# Shaping a nanobody interface against an LprI domain protein

The starting design is a 114-residue nanobody (VHH) that the model cannot place with confidence on its target, a lysozyme inhibitor LprI N-terminal domain-containing protein from Paraburkholderia. All structures and changes in binding described here are computational predictions, not experimental observations.

Target sequence: MMQAIRKFIPLFALLFLVQANASQTTDPECLNHLGGGQGDVECYGGLTNMVVADSKSTYLKIFKTIPKNNPNSTRLKAYATAQDHDTQFCKLKMQAPSGWVSDSSAPLLNMYDAVYAECVYDLRKSENKFLHDVLDSINK

Starting nanobody: QVQLVETGGGLVQPGGSLRLSCTASGFTFTIILATWYRQAPGKQRELVAVIIDDDDRTNYTDSVRGRFTISRDNTKNMVYLQMNSLKPEDTAVYYCNVLFTGSWGQGTQVTVSS

Backbone model:
């Protein structure tokens, strides 16, 4: 009875979950840096900078379309502020694998720093997509 | 597109101090990760100090821990390296890297000699 409940997820579902997780966490441009924390941090840092630059450009394009004294100017600014604030929650992803250690005497740029850098990149990509969706919808 | 300029190097006696500055220009963004590297003559470039995330978490190579302090000012797009109790083995060209673009600036020379 309890054995059957624990095996509720069929073998195909388990394989699907493994493949989904693997494809979700890998960026082709950073794949070549899997051998070290420093390389991965540097790669995700570069990708993040490019995405943030594009997001700031896209933000300005949207802002220019909003009429004066329209409350959506304030909403757009609040959205951007919230996205900056949300990057701190990547500490949850970084510290969970290390057993919630907040102090590091570990080597420079280690595997946990790479998890943090990737998490920040993923959040900035999501912000970028949202801003582009808004911009694209203005004419539709 | 992003340009990095390191300043603040010079000649100093052992036990002295220097403050290195790194200016990032090209566009406006929040600096999330910044590093200092150094390269002594005939040696490979080595990572010296790092500052990461919105909590300004820092780490250092063992040879500089307790003597060097990395910091940043996102309102000015500036990164700093405060170097105290300098030793002859700290002699190197120091480079900052804010954007991990694979590009290096000219760096700033630090020479610690009697």

Residues are numbered sequentially along each chain, not by an antibody scheme. Substitutions are always in the binder, and each trial is compared with the working design, the best found so far.

## The CDR1 and CDR3 loops

Trial 1 makes F27→Y/F100→S, in CDR1 and CDR3 respectively, where neither phenylalanine has a known partner. The design ranks about the same and is set aside. Adding a hydroxyl to one ring and removing the other ring leaves the placement uncertain.

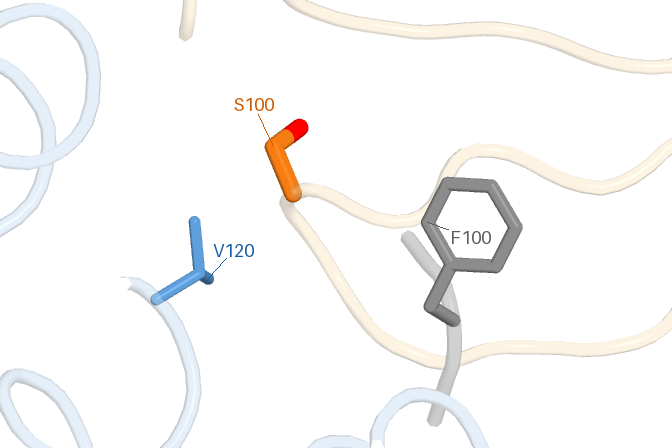
F100→S near target V120, with the old binder overlaid on the new pose; the old side chain is gray, the new one orange and target residues blue. Throughout, dashed lines are the polar contacts of just the one model drawn; only those that persist from model to model count as bonds in the text.

Trial 2 enlarges two unplaced aromatics in the same loops with F29→W/F100→W. The ranking again holds level, and the pair is not kept. Tryptophan offers more surface to bury, but no dependable pose emerges.

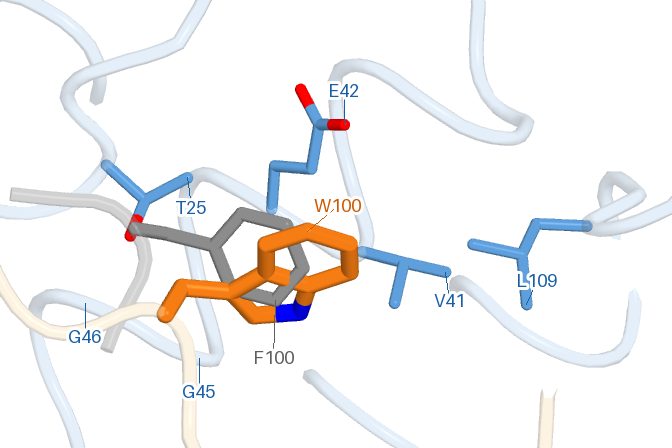
F100→W with target V41, E42, G45 and G46.

## CDR2 and the target helices

Trial 3 tries I52→F/L99→H, in CDR2 and CDR3, again without established contacts for the old residues. It ranks no better or worse, so the starting design stays. F52 lies against target D113 and H99 grazes target G45 and G46, but these contacts bring no advantage.

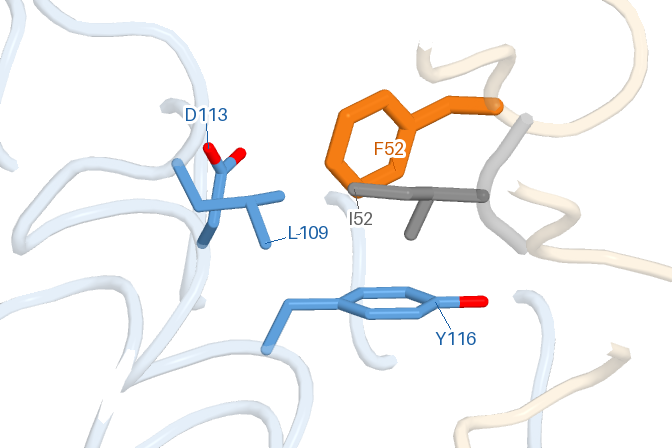
I52→F with target L109, D113 and Y116.

Trial 4 changes unplaced residues in all three loops through F29→K/D53→L/N59→L/L99→T. The result ranks worse and is dropped. With the pose still unresolved, contacts cannot explain the decline.

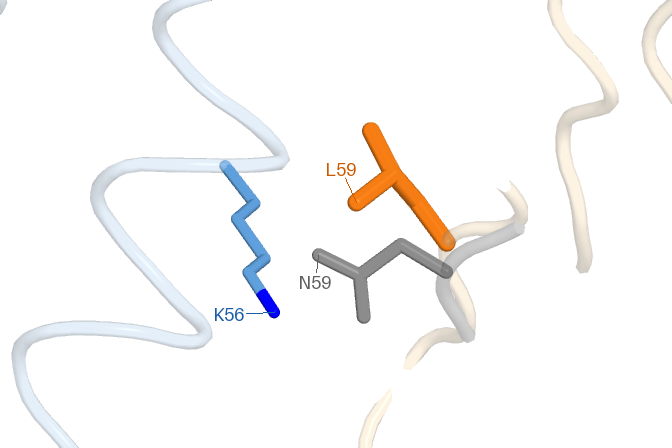
N59→L near target K56, with the old binder overlaid on the new pose.

Trial 5 replaces two charged CDR2 residues, neither with a defined partner, by D55→S/R57→H. It ranks better and becomes the working design. H57 nestles against target K91, M94 and Y116 and hydrogen-bonds to D113, while S55 finds no lasting contact. Histidine plausibly suits this mixed surface because it combines a flat ring with hydrogen-bonding nitrogens, although the serine may contribute too.

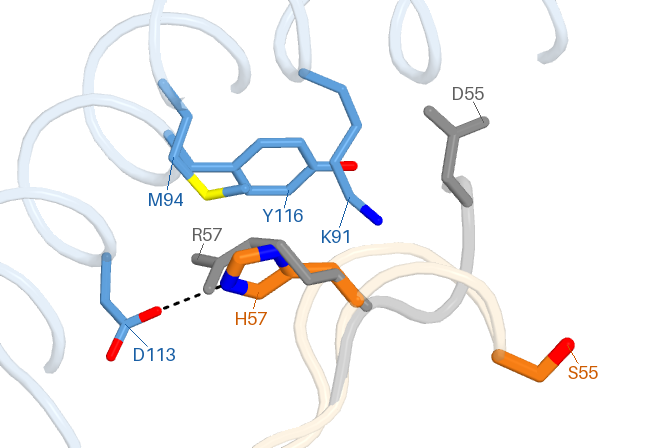
R57→H/D55→S with target K91, M94, D113 and Y116, the old binder overlaid on the new pose.

Trial 6 makes L33→M/D54→S. In CDR1, L33 rests on target V41 and G45 and hydrogen-bonds through its backbone to N49; in CDR2, D54 has no consistent partner. The pair ranks better and is carried forward.

M33 keeps the G45 contact and backbone bond, and S54 remains unengaged. The pose shifts, bringing binder T30 against target V52, A53 and K56, while binder F29 leaves A53 and L47 leaves Q38. The benefit may come from this reseating, or from shedding a negative charge near an acidic part of the target.

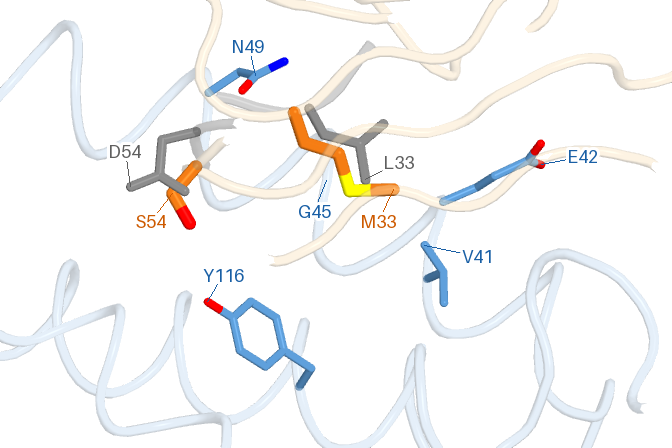
L33→M/D54→S with target V41, E42, G45, N49 and Y116.

Trial 7 tests I52→V/H57→F. Binder I52 lies on target Y116 and A117, while H57 hydrogen-bonds to K91 and D113 and leans on M94 and Y116. The design ranks far worse and is discarded. It no longer has a reliable pose. Phenylalanine keeps a ring but cannot make histidine's hydrogen bonds, and valine shortens the neighbouring contact, so either could loosen this anchor.

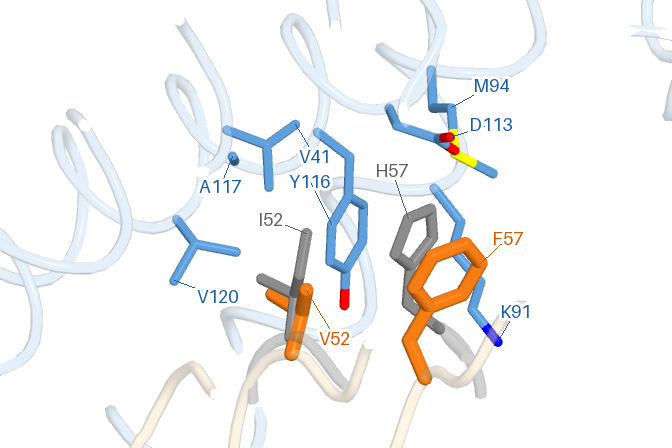
H57→F/I52→V with target K91, M94, D113, Y116 and A117.

Trial 8 alters the same two residues around target Y116, this time with I52→E/H57→M. This pair ranks worse and is not retained. The binder adopts a different pose, in which E52 forms a salt bridge with target K77 and M57 has no stable partner. The original site probably accommodates neither an acid close to D113 nor the loss of histidine's polar ring.

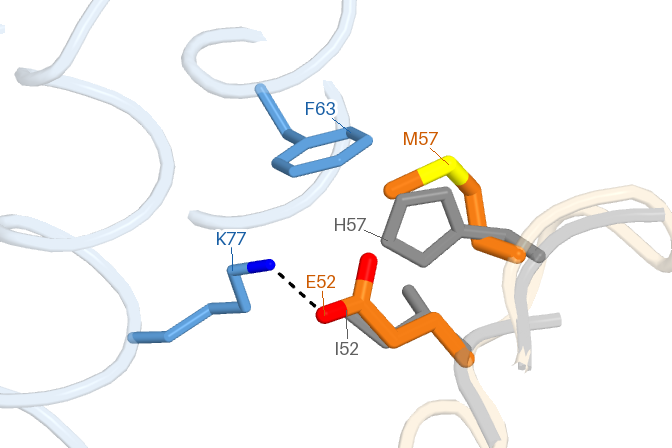
I52→E/H57→M with target F63 and K77, the old binder overlaid on the new pose.

Trial 9 introduces T28→M/S54→F. T28 in CDR1 only brushes target A53, and S54 has no regular contact. The variant ranks worse, leaving the working design unchanged.

F54 reaches target D84, but M28 engages nothing steadily. Binder N59 gains a hydrogen bond to D113, while framework Y37 loses one to Q38 and the CDR1 contacts rearrange. A large nonpolar ring may be a poor neighbour for the D84 carboxylate.

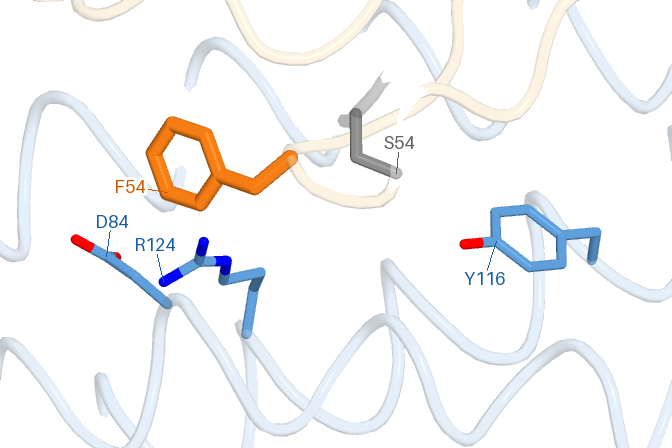
S54→F with target D84, Y116 and R124.

Trial 10 spans all three loops with I31→S/I52→F/T58→K/L99→F. Beforehand, I31 skims target N49, I52 rests on Y116 and A117, T58 lacks a steady partner and L99 skims G46. The combination ranks better, and all four substitutions are adopted.

In a shifted pose, S31 hydrogen-bonds to target D84, F52 spans V41, D113 and Y116, and F99 covers E42 and G46; K58 stays unengaged. Binder T28 and T30 also gain hydrogen bonds to target K56. The larger rings probably fill space along the helices. F52 brought no gain in trial 3, so any benefit seems to depend on its surroundings, perhaps including H57.

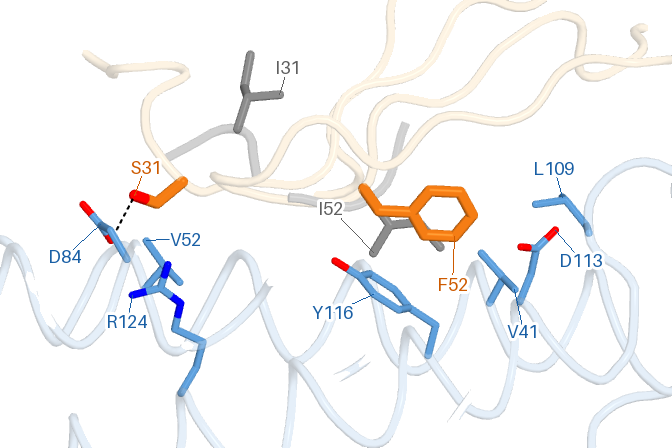
I52→F/I31→S with target V41, D84, D113 and Y116.

Trial 11 makes S31→L/V50→L/D53→V/S55→F. S31 bonds to target D84, and V50 lightly touches L108 and L109. D53 hydrogen-bonds to T87 and Y116 beside V120, while S55 bonds to Y116 and rests on Q88. The design ranks far worse and is abandoned.

L50 settles against L109, but L31 and V53 make only glancing contacts and F55 none that last. The bonds to target K56 also disappear. The likely cost is replacing hydrogen-bonding side chains with nonpolar ones that gain little packing in return.

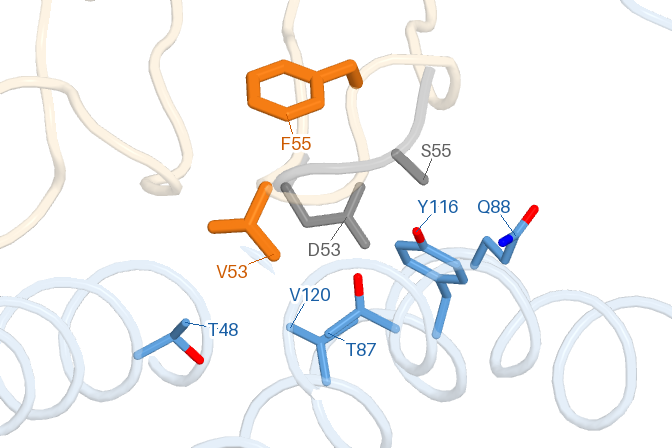
D53→V/S55→F with target T87, Q88, Y116 and V120.

## Binder position 59 and the target loop

Trial 12 shrinks two side chains with I32→G/N59→S. In CDR1, I32 presses against target N49 and V52; in CDR2, N59 touches L108 and hydrogen-bonds to D113. The result ranks better and takes over as the working design.

G32 only grazes its former partners, while S59 retains the D113 bond and lies against L109. Framework Y60 gains contact with target A106 and a backbone-to-backbone hydrogen bond with P107, and F27 reaches N49. Smaller side chains may let the binder settle closer to the target loop, outweighing the loss of the S31–D84 and T30–K56 bonds.

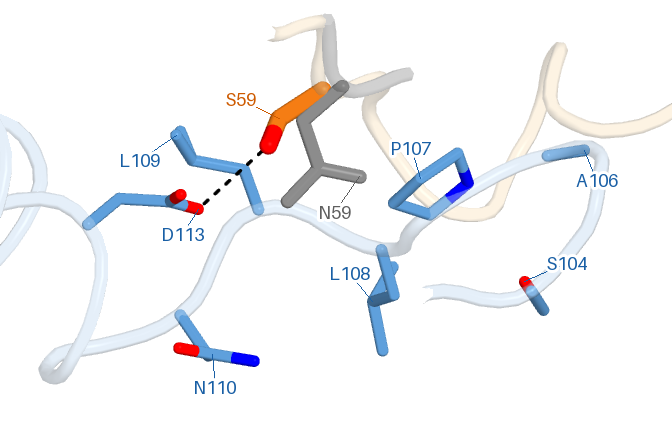
N59→S with target A106, P107, L108, L109 and D113.

Trial 13 tests S59→T/F99→I. S59 touches target L109 and bonds to D113, whereas F99 now only brushes G46 and N49. The ranking is essentially unchanged, and the pair is not adopted.

T59 contacts P107 and L109 without the D113 bond, and I99 lies on E42 and G46. Binder S31 regains its bond to D84, and S55 trades Y116 for T87 and the Q88 backbone. Gains and losses appear to balance, suggesting that the bond from position 59 is dispensable.

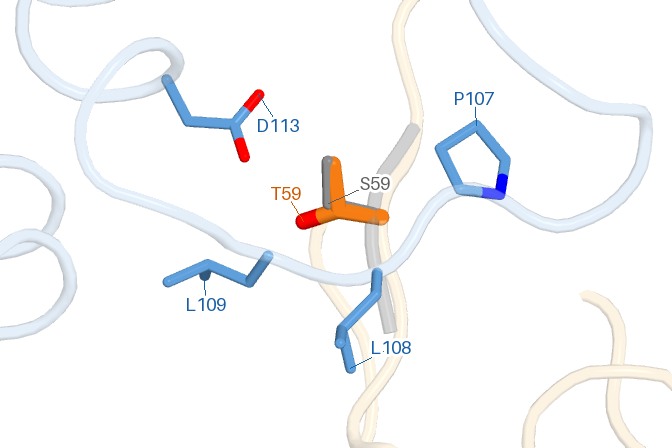
S59→T with target P107, L108, L109 and D113.

Trial 14 applies S31→V/S59→W. S31 sits at the fringe of target V52, D84 and R124, and S59 again starts against L109 and D113. This variant ranks worse and is passed over.

V31 meets V52 and R124, while W59 lies across L108 and L109 and bonds to the A106 backbone instead of D113. Binder D53 gains a salt bridge with R124 but loses its hold on Y116, and S54 no longer rests on D84. The added bulk may displace CDR2 from its seat on the helices.

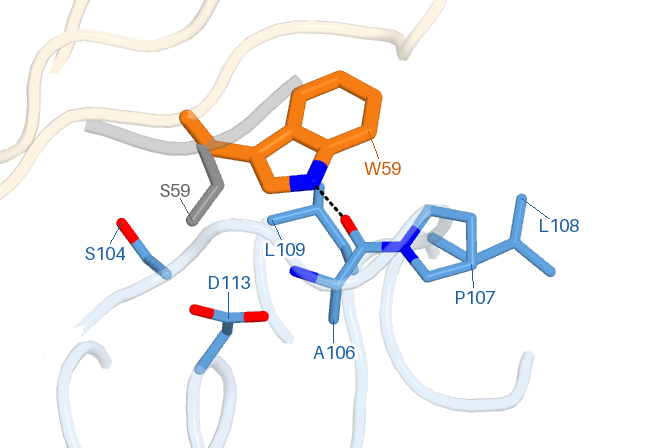
S59→W with target A106, L108, L109 and D113.

## Binder position 53 and its neighbours

Trial 15 makes F52→H/D53→N. F52 contacts target V41, D113, Y116 and A117, and D53 hydrogen-bonds to T87 and Y116 while touching V120. The design ranks worse and is not kept.

H52 retains only Y116 and A117, N53 retains only T87, and binder S54 loses its bond to R124. Despite the similar shapes, histidine probably fills the space less well, and asparagine lacks the charge that makes aspartate a strong hydrogen-bond acceptor.

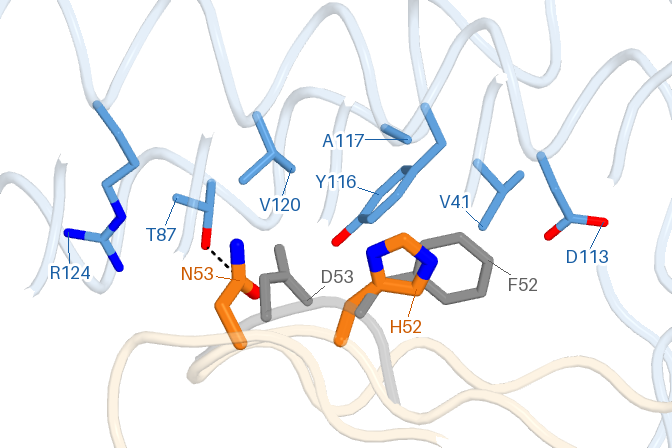
D53→N/F52→H with target V41, T87, D113, Y116, A117 and V120.

Trial 16 pairs D53→E/F100→Q. D53 starts with its bonds to target T87 and Y116, and F100 in CDR3 just reaches G46. The variant ranks far worse and is rejected.

E53 touches V120 and forms a salt bridge with R124 but gives up T87 and Y116, while Q100 skims target N49 and M50. Binder F52 loses A117, and S54 loses D84. Glutamate keeps the charge, so its extra length is a likely problem, though the effect of Q100 cannot be separated.

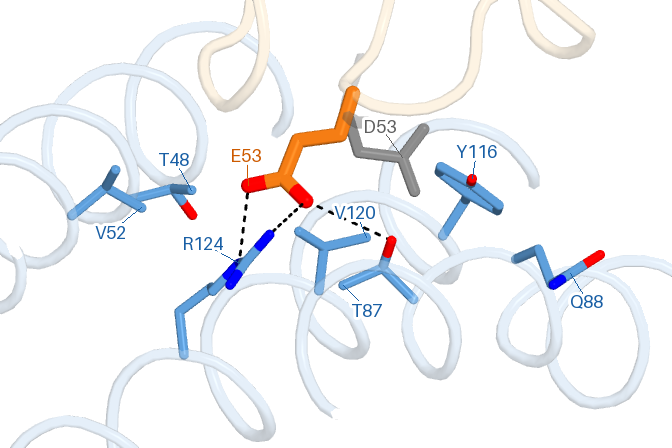
D53→E with target T87, Y116, V120 and R124.

## What this target wants from a binder

The best design overall comes from trial 12 and carries I31→S/I32→G/L33→M/I52→F/D54→S/D55→S/R57→H/T58→K/N59→S/L99→F. It ranks far better than the start, with a confidently predicted interface.

Final nanobody: QVQLVETGGGLVQPGGSLRLSCTASGFTFTSGMATWYRQAPGKQRELVAVIFDSSDHKSYTDSVRGRFTISRDNTKNMVYLQMNSLKPEDTAVYYCNVFFTGSWGQGTQVTVSS

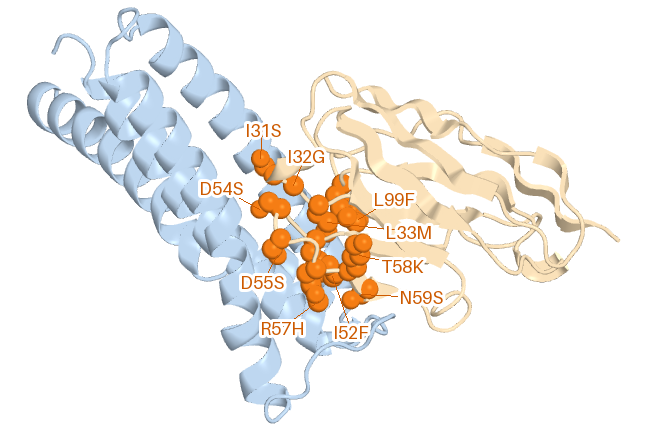
The whole final complex, with the target pale blue, the binder pale orange and side chains that differ from the start shown as orange spheres.

Because no substitution was tested alone, preferences at individual positions remain inferences. The predictions favor an interface centred on CDR2 around target Y116. Binder position 52 suits a nonpolar ring reaching V41 and A117, and position 57 suits a histidine that lies against M94 and bonds to D113. Between them, a short aspartate at 53 and serines at 54 and 55 supply hydrogen bonds among target D84, T87, Y116 and R124.

At position 59, the predictions favor a small polar side chain, with framework Y60, D62 and R65 meeting the target loop from A106 to L109. On the other flank, binder M33 lies on V41 and G45, the backbones of M33 and V98 bond to N49, and Y37 bonds to E42.

The changes to avoid, on these predictions, are nonpolar replacements at binder positions 31, 53, 54, 55 and 57, smaller or charged residues at 52, and great bulk at 59. Even conservative replacements of D53 appear only in designs that rank worse, and a new salt bridge is no assurance of better predicted binding when it comes at the expense of the contacts around target Y116.